# Side-chain recognition between a minibinder and ribosome-binding factor A

The target is ribosome-binding factor A, a bacterial protein that helps the small ribosomal subunit mature, here from an unclassified member of the Spirochaetota.

Target sequence: MDYRTQKLEELIKEKLSLLLVKGLKDPRLLDSFITILDVKLARDGRSAKVIISVIGSEKEKSDAIRGFESARGFIQMKIGKELRVKYIPHLYFQLDDETEDRVRLVHRLIELERGEE

Starting binder sequence: DKEMIKYSARTARKGLVEVMDELDKMNVSKMSDEELLAIGLKYLMEVVKKVIEEFAKDPGVSDEQLEEMLKYVYDYFSITFAIIVKNAFRQ

Folding the sequences together gives this model.
């Protein structure tokens, strides 16, 4: 069990989510609903798998992955500065096959936390 | 359809920027979860209103299509807001 690894995963998730909201300019990343669902850091800390949700056709989903890959260097630079680490993990972007179910679960958990129905 | 998603996604993202700017003016570490969610809901409702205003008059947009789009807006905004606000509680 590695609490530092979990904290780094959450920090990457947050910083990437912020960057996606305001900081990226590729239309493939701006013109779709894109959510960062999870970040899974490799055991050696040198790479991370980023699980994303993209609403749209297979074309929009493929375009989003290509947009993330095109922006990888910029994303890693920006997040690396925020994290103040010697080496930012290499980010691998993957689509989540169960996006709709996970989105509903998170929405339900937010409502329960607020006490709303 | 593609244009509905484009408009709605950009509008929702602008709403997230606006709520983040609002929260930056506040002492978020002293706010309850309920206070934070109420502010998020306020900005979400403005996004919803804009999306409805854009597409309710469009004869090519069915009520079902609009309802689906509002679901996407709600899910996207809620999840992204929760991710962003979670860090504020850690500070």
């Amino acid at each position: 069990m590695d609490y530092r690894t979990q904290k780094l995963e959450e920090l990457i998730k947050e910083k990437l989510s912020l960057l996606l909201v305001k900081g990226l300019k590729d239309p493939r990343l701006l013109d779709s609903f894109i959510t960062i669902l999870d970040v899974k850091l490799a055991r050696d800390g040198r790479s991370a798998k980023v699980i994303i949700s993209v609403i749209g056709s297979e074309k929009e989903k493929s375009d989003a992955i290509r947009g993330f890959e095109s922006a990888r260097g910029f994303i890693q630079m920006k997040i690396g500065k925020e994290l103040r680490v010697k080496y930012i993990p290499h980010l691998y972007f993957q689509l989540d096959d169960e996006t709709e179910d996970r989105v509903r679960l998170v929405h339900r958990l937010i409502e329960l936390e607020r006490g709303e129905e | 359809d593609k244009e509905m998603i484009k408009y709605s996604a950009r509008t929702a993202r602008k709403g997230l920027v606006e709520v983040m700017d609002e929260l930056d003016k506040m002492n978020v570490s002293k706010m309850s979860d309920e206070e934070l969610l109420a502010i998020g809901l306020k900005y979400l409702m403005e996004v919803v209103k804009k999306v409805i205003e854009e597409f309710a008059k469009d004869p090519g947009v069915s009520d079902e299509q609009l309802e689906e789009m509002l679901k996407y807006v709600y899910d996207y905004f809620s999840i992204t807001f929760a991710i962003i606000v979670k860090n504020a509680f850690r500070q």

The site on the target spans a helix bearing Glu14, Ser17, Leu18 and Val21, the adjoining Lys22, a stretch from Leu30 to Phe33, and a strand carrying Ile34 and Thr35. The binder, 91 residues long, meets it with helices 1 and 3. All structures here are modeled, so every effect on binding is a prediction rather than a measurement.

Each trial mutates the reference, the best binder so far, which at first is the starting design.

## Trial 1: Arg13→Gln, Asp33→Asn, Ala82→Phe

If Arg13→Gln, Asp33→Asn and Ala82→Phe are applied, predicted binding falls sharply. Arg13, in helix 1, lies against target Val21 and Leu30. The shorter glutamine retains Leu30 and hydrogen-bonds to its backbone, but gives up Val21. Position 33 makes no lasting contact either way, while Phe82 finds target Leu112. Lost reach at position 13 is a plausible cause, though not an isolated one.

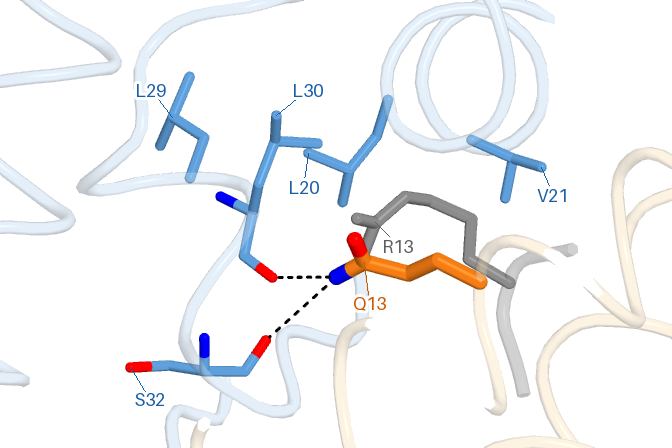
Arg13→Gln near target Val21 and Leu30, with the old side chain gray, the new one orange and target residues blue. Only one of the repeated predictions is pictured each time, with dashes for its possible hydrogen bonds; some don't hold up in repeat predictions, and the text doesn't count them.

## Trial 2: Ile5→Gly, Leu41→Val

Owing to Ile5→Gly and Leu41→Val, the modeled complex weakens. Ile5, in helix 1, rests on target Phe33, which glycine scarcely reaches. In helix 2, Val41 loses a glancing contact with target Arg114. The binder shifts, and its contacts with target Leu18, Ile34 and Thr35 loosen. Glycine removes nonpolar surface and favors helices poorly, either of which may contribute.

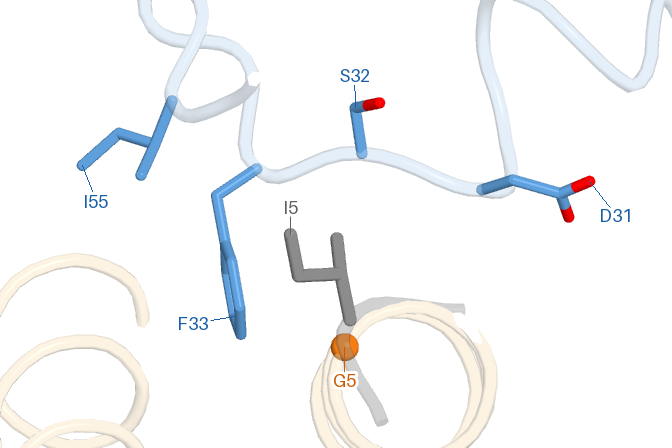
Ile5→Gly beside target Asp31, Ser32 and Phe33.

## Trial 3: Lys6→Tyr, Arg10→Lys

As far as binding goes, Lys6→Tyr with Arg10→Lys is predicted to be strongly detrimental. Both helix 1 positions face target Asp31. Tyr6 still touches it but carries no charge, and Lys10 fails to reproduce the arginine's salt bridge. The acid probably benefits from nearby positive charge, especially a guanidinium group, which can engage both carboxylate oxygens.

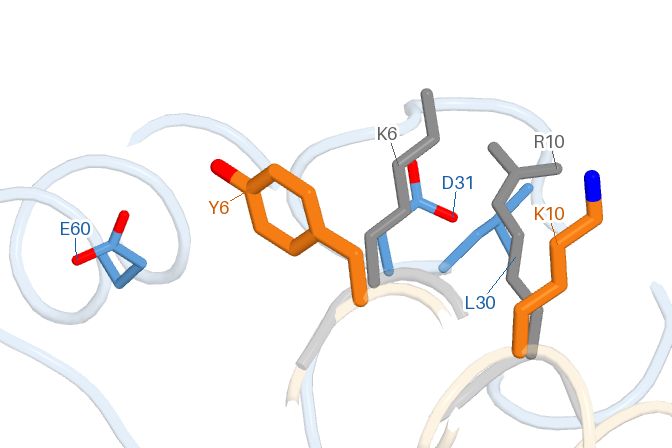
Lys6→Tyr and Arg10→Lys near target Leu30 and Asp31.

## Trial 4: Ala9→Tyr

The variant carrying Ala9→Tyr is predicted to underperform the reference by a wide margin. Ala9 sits where helix 1 meets target Ser32 and Phe33. Tyrosine extends to target Leu30 and Asp31 and hydrogen-bonds to the Leu29 backbone, but the binder's Arg13 loses its packing against target Val21 and Leu30. The ring apparently crowds out its neighbor, so a side chain can gain contacts at the expense of the interface.

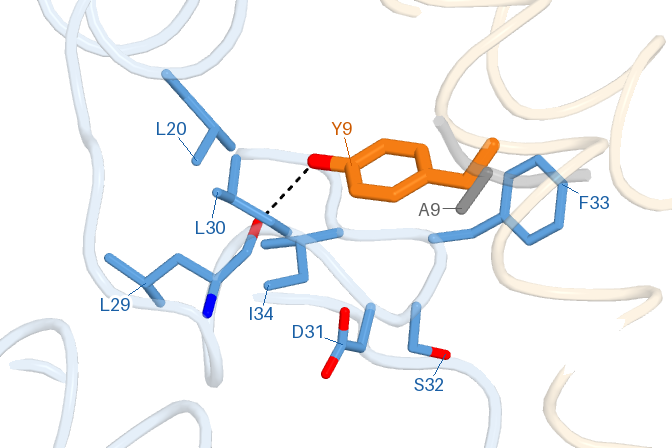
Ala9→Tyr against the target stretch from Leu29 to Ile34.

## Trial 5: Asn87→Ser

Against the reference, Asn87→Ser is predicted to give a better binder. Asn87, late in helix 3, hydrogen-bonds to target Glu14, whereas serine only brushes Glu14 and Leu18. The binder repositions: Ile83 moves from target Lys13 onto Glu14 and Ser17, Arg10 meets target Leu30, and Met20 leaves target Leu18. The smaller residue may allow a better seating that outweighs the lost hydrogen bond. This variant becomes the reference.

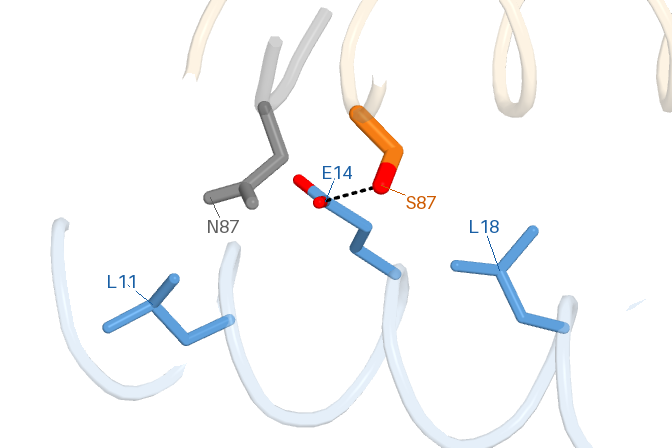
Asn87→Ser near target Leu11, Glu14 and Leu18.

## Trial 6: Ala9→Leu, Leu16→Tyr

With Ala9→Leu and Leu16→Tyr installed, the binder is expected to be far inferior. In the reference, Ala9 fits against target Ser32 and Phe33, and Leu16 grazes target Val21. The variant has no reliably modeled binding position, so its contacts cannot be read. Crowding at position 9 would agree with trial 4, but Tyr16 also adds bulk to helix 1.

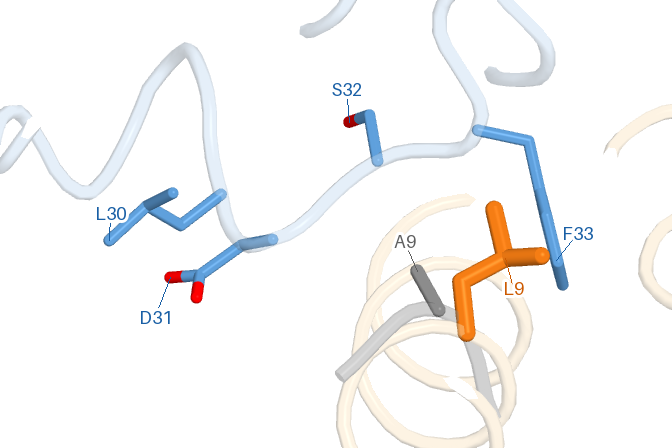
Ala9→Leu near target Leu30 to Phe33, with the variant overlaid on the earlier design's pose.

## Trial 7: Lys71→Ala, Thr80→Tyr

If Lys71→Ala and Thr80→Tyr are made in helix 3, predicted binding rises. Thr80 hardly reaches target Val21. Tyrosine spans the gap, lying against target Ser17 and Val21 and hydrogen-bonding to the backbone of Ile34. Position 71 goes from no stable contact to a faint one with target His107. Tyr80, pairing a broad ring with a polar tip, is the likelier contributor, though it is not tested alone. Both mutations are carried forward.

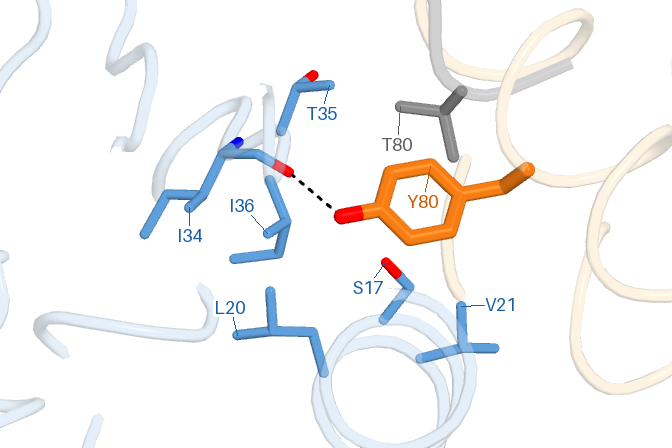
Thr80→Tyr among target Ser17, Val21, Ile34 and Thr35.

## Trial 8: Glu18→Lys, Phe89→Arg, Gln91→Asn

Owing to Glu18→Lys, Phe89→Arg and Gln91→Asn, the complex is predicted to strengthen. These positions, in helix 1, helix 3 and the tail, hold no lasting target contact before or after. Elsewhere, Ala9 and Arg10 settle against target Asp31, and Arg13 hydrogen-bonds to the backbone of target Val21. The added positive charge might act indirectly, but the contacts leave the cause unclear. All three mutations enter the reference.

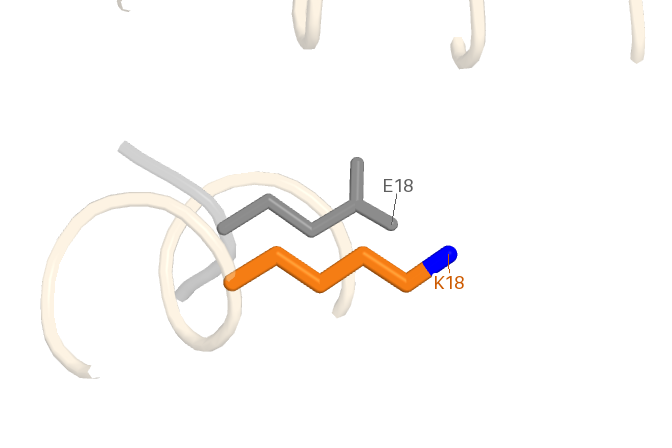
Glu18→Lys, with no target residue near enough to be drawn.

## Trial 9: Lys2→Pro, Arg13→Lys, Arg90→Ile

For binding, the combination of Lys2→Pro, Arg13→Lys and Arg90→Ile is predicted to be detrimental. Pro2 removes a like-charge approach to target Lys59. The binder's Lys13 hydrogen-bonds to the backbone of target Leu29, Leu30 and Ser32, but releases Val21. Ile90 escapes the repulsion of target Lys15 while forfeiting a salt bridge to Glu14. Packing on target Asp31 also diminishes. Relief of repulsion apparently does not repay these losses.

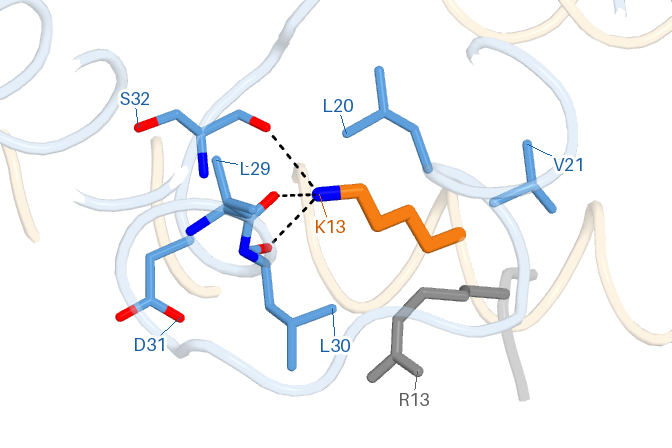
Arg13→Lys near target Val21, Leu29, Leu30 and Ser32.

## Trial 10: Tyr76→Ile, Ser87→Gln

The pair Tyr76→Ile and Ser87→Gln is predicted to underperform the reference. Ile76 keeps the contact of helix 3 with target Phe33, though without an aromatic ring. Gln87 presses on target Leu18, which serine only skims. The binder's Lys86 gains a salt bridge to target Glu14, but helix 1 loses packing on target Asp31. A larger residue at 87 may disturb the seating, consistent with trial 5, although Ile76 could equally be responsible.

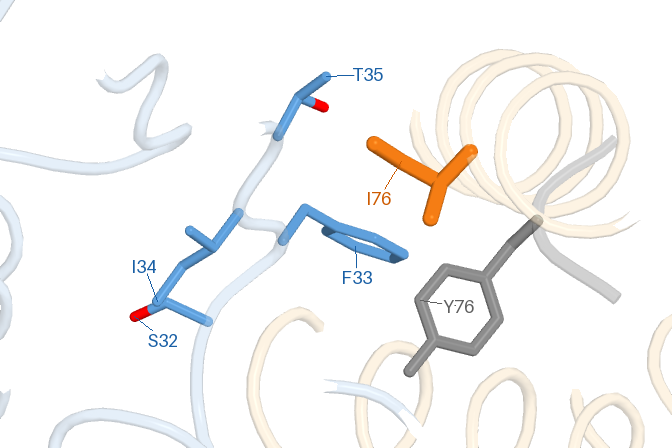
Tyr76→Ile beside target Phe33, Ile34 and Thr35.

## Trial 11: Ala12→Asn

Against the reference, Ala12→Asn leaves predicted binding about the same. Asparagine reaches from helix 1 to target Phe33, which alanine does not, and Tyr76 gains target Ile34 and Ile55. Meanwhile, Arg13 loses its hydrogen bond to target Val21, and Ile79 leaves target Thr35. Gains and losses seem to cancel, and the mutation is not kept.

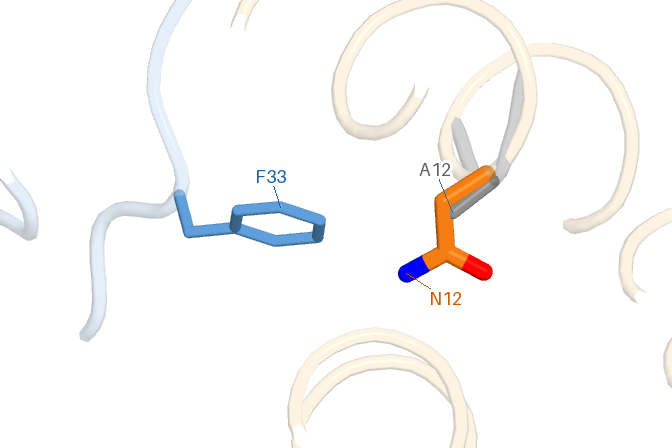
Ala12→Asn beside target Phe33, with the old binder overlaid on the new pose.

## Trial 12: Arg13→Met, Ile84→Thr, Lys86→Tyr

With Arg13→Met, Ile84→Thr and Lys86→Tyr installed, the binder is expected to prove much poorer. No dependable docking arrangement emerges. In the reference, Ile84 and Lys86 only graze target Leu18 and Glu14, whereas Arg13 hydrogen-bonds to the backbone of target Val21 and Leu30. Methionine is long but cannot donate such bonds, which makes it the leading suspect.

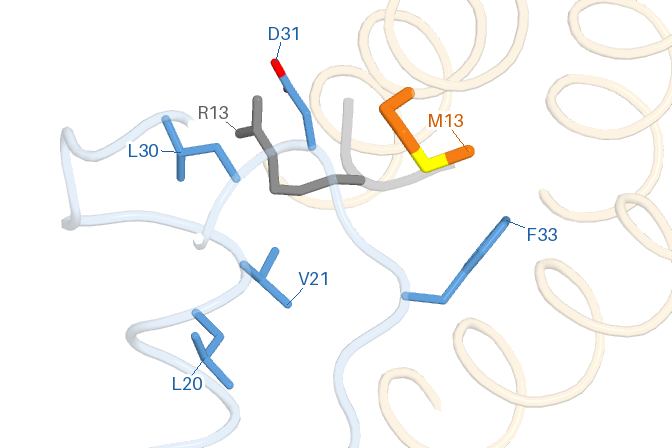
Arg13→Met near target Val21 and Leu30, with the variant overlaid on the earlier design's pose.

## Trial 13: Ala9→Ser, Tyr80→Phe, Ile83→Met

If Ala9→Ser, Tyr80→Phe and Ile83→Met are applied, modeled binding goes down. Ser9 hydrogen-bonds to the backbone of target Ser32, but it and Arg10 no longer lie against Asp31. Phe80 adds packing on target Leu20 and Thr35 yet lacks the hydroxyl that bonds to Ile34. Met83 trades target Leu18 for Lys13 and Glu14. The missing hydroxyl may matter, but any of these changes could contribute.

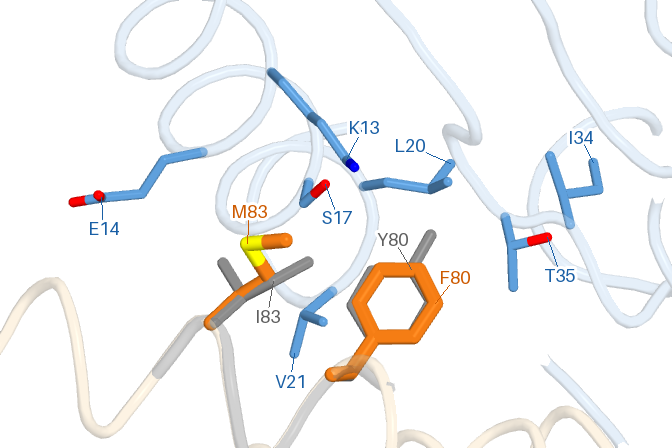
Tyr80→Phe and Ile83→Met near target Glu14, Ser17, Val21 and Ile34, with the old binder overlaid on the new pose.

## Trial 14: Ser8→Ala, Tyr72→Ile

After Ser8→Ala and Tyr72→Ile, the complex is predicted to hold much as before. Ala8, in helix 1, still touches target Phe33, and Ile72, in helix 3, covers target Phe33 and Ile55 as tyrosine does. Nonpolar contact seems sufficient here, without either hydroxyl. The reference is unchanged.

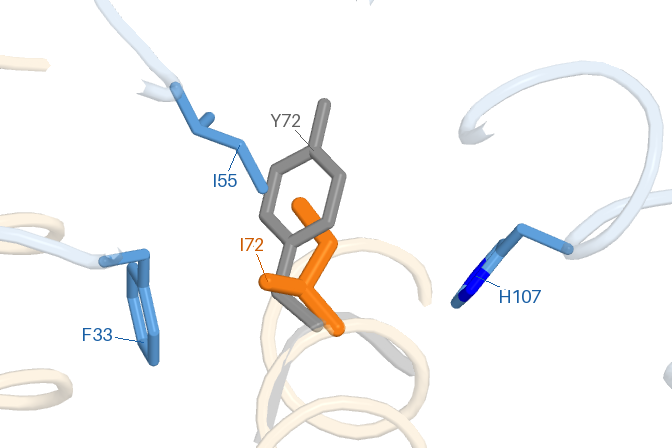
Tyr72→Ile near target Phe33 and Ile55, with the old binder overlaid on the new pose.

## Trial 15: Ala9→Arg, Asp21→Ser

As far as binding is concerned, Ala9→Arg with Asp21→Ser is predicted to be highly detrimental. Arg9 hydrogen-bonds to the backbone of target Leu29, Leu30 and Ser32, while Arg13 loses its own bond to Leu30. Ser8 also leaves target Phe33. Farther along helix 1, Ser21 gives up the salt bridge to target Lys22. Bulk at position 9 again appears to displace neighbors, although the lost ion pair may share the blame.

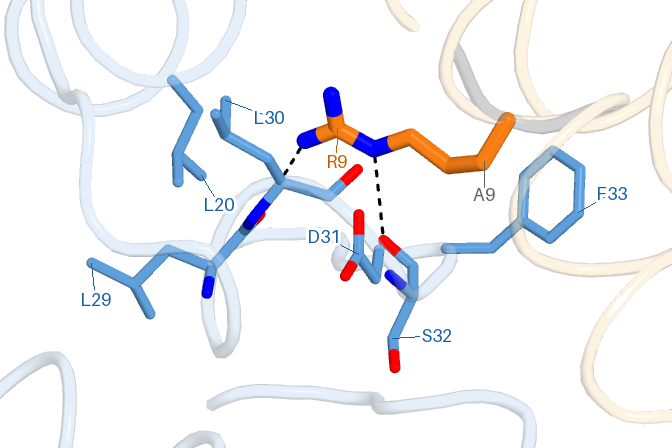
Ala9→Arg along target Leu29 to Phe33, with the old binder overlaid on the new pose.

## Trial 16: Arg13→Pro, Met20→Tyr

The set Arg13→Pro and Met20→Tyr is predicted to fall far short of the reference. Proline abandons the arginine's contacts with target Val21 and Leu30 and, lacking an amide hydrogen, probably distorts helix 1. Tyr20 turns to target Leu18, whereas methionine covers Val21 and Lys22. New helix 3 contacts with target Ile34, Val103 and His107 apparently cannot compensate.

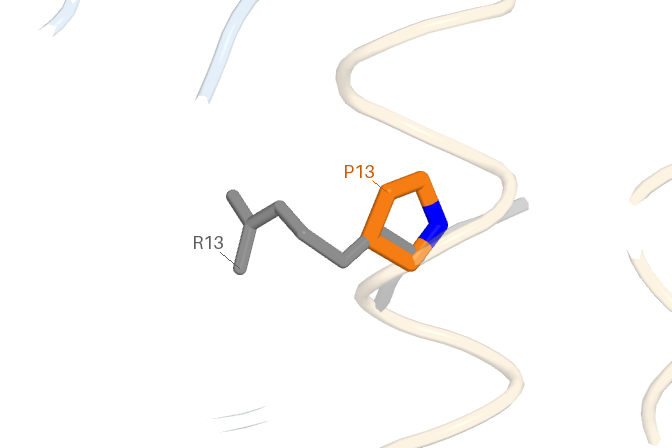
Arg13→Pro, with the old binder overlaid on the new pose and no target residue near enough to be drawn.

## Trial 17: Ser8→Met, Arg10→Phe, Arg90→Gln

Against the reference, Ser8→Met, Arg10→Phe and Arg90→Gln are predicted to yield a poorer binder. Phe10 and Gln90 cannot maintain the salt bridges to target Asp31 and Glu14, although Asp75 gains one to target Arg102. Met8 stays on target Phe33, but Met69 and Val73 lose that ring, perhaps through crowding. Both charge pairing and nonpolar fit may therefore suffer.

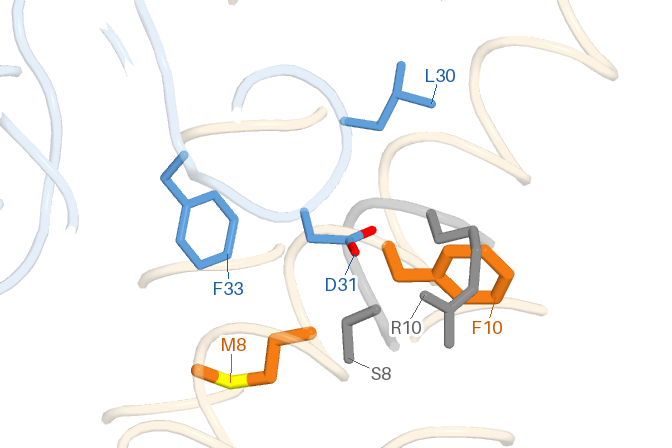
Arg10→Phe and Ser8→Met near target Leu30, Asp31 and Phe33.

## Trial 18: Tyr74→Ile

With Tyr74→Ile installed, the binder is expected to be roughly equivalent. This helix 3 position has no persistent target contact with either side chain. Arg13 loses its hydrogen bond to target Val21, as in trial 11, suggesting that this particular bond is dispensable. The mutation is not retained.

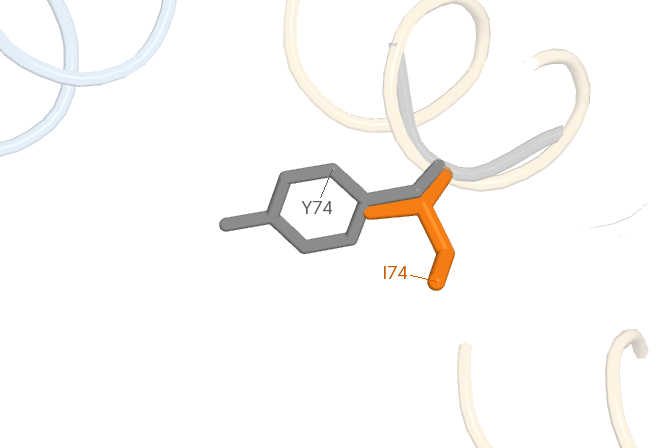
Tyr74→Ile, with the old binder overlaid on the new pose and no target residue near enough to be drawn.

## The resulting design and its site

The best design is the reference from trial 8, carrying Glu18→Lys, Lys71→Ala, Thr80→Tyr, Asn87→Ser, Phe89→Arg and Gln91→Asn. It is predicted to bind far better than the starting design, and its interface is modeled with confidence.

Final binder sequence: DKEMIKYSARTARKGLVKVMDELDKMNVSKMSDEELLAIGLKYLMEVVKKVIEEFAKDPGVSDEQLEEMLAYVYDYFSIYFAIIVKSARRN

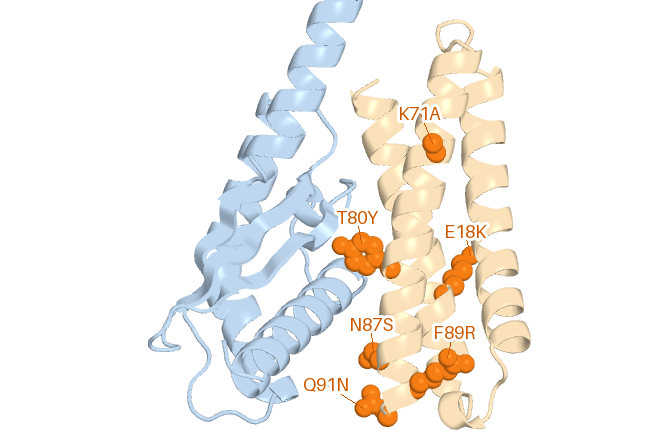
The whole final complex, with the target pale blue, the binder pale orange and side chains that differ from the start as orange spheres.

The predictions favor a largely nonpolar enclosure for target Phe33, formed by binder Ile5, Ser8, Ala9, Met69, Tyr72, Val73 and Tyr76. Alanine at 8 with isoleucine at 72 is tolerated, while position 9 is best left as alanine. Against the target helix, they favor Met20 on Val21 and Lys22, Ile83 on Ser17 and Leu18, a small residue at 87, and a tyrosine at 80 that also reaches the target's Ile34 backbone.

Arginine is the preferred residue at binder position 13, where it spans target Val21 and Leu30 and donates hydrogen bonds to the backbone. Around the edge, the favored designs pair binder Arg10 with target Asp31, Asp21 with target Lys22, and Arg90 with target Glu14. These polar preferences are inferred from combined mutations. The models argue against adding bulk at position 9, placing glycine or proline on the binding face of helix 1, and giving up these arginines or salt bridges for extra contacts elsewhere.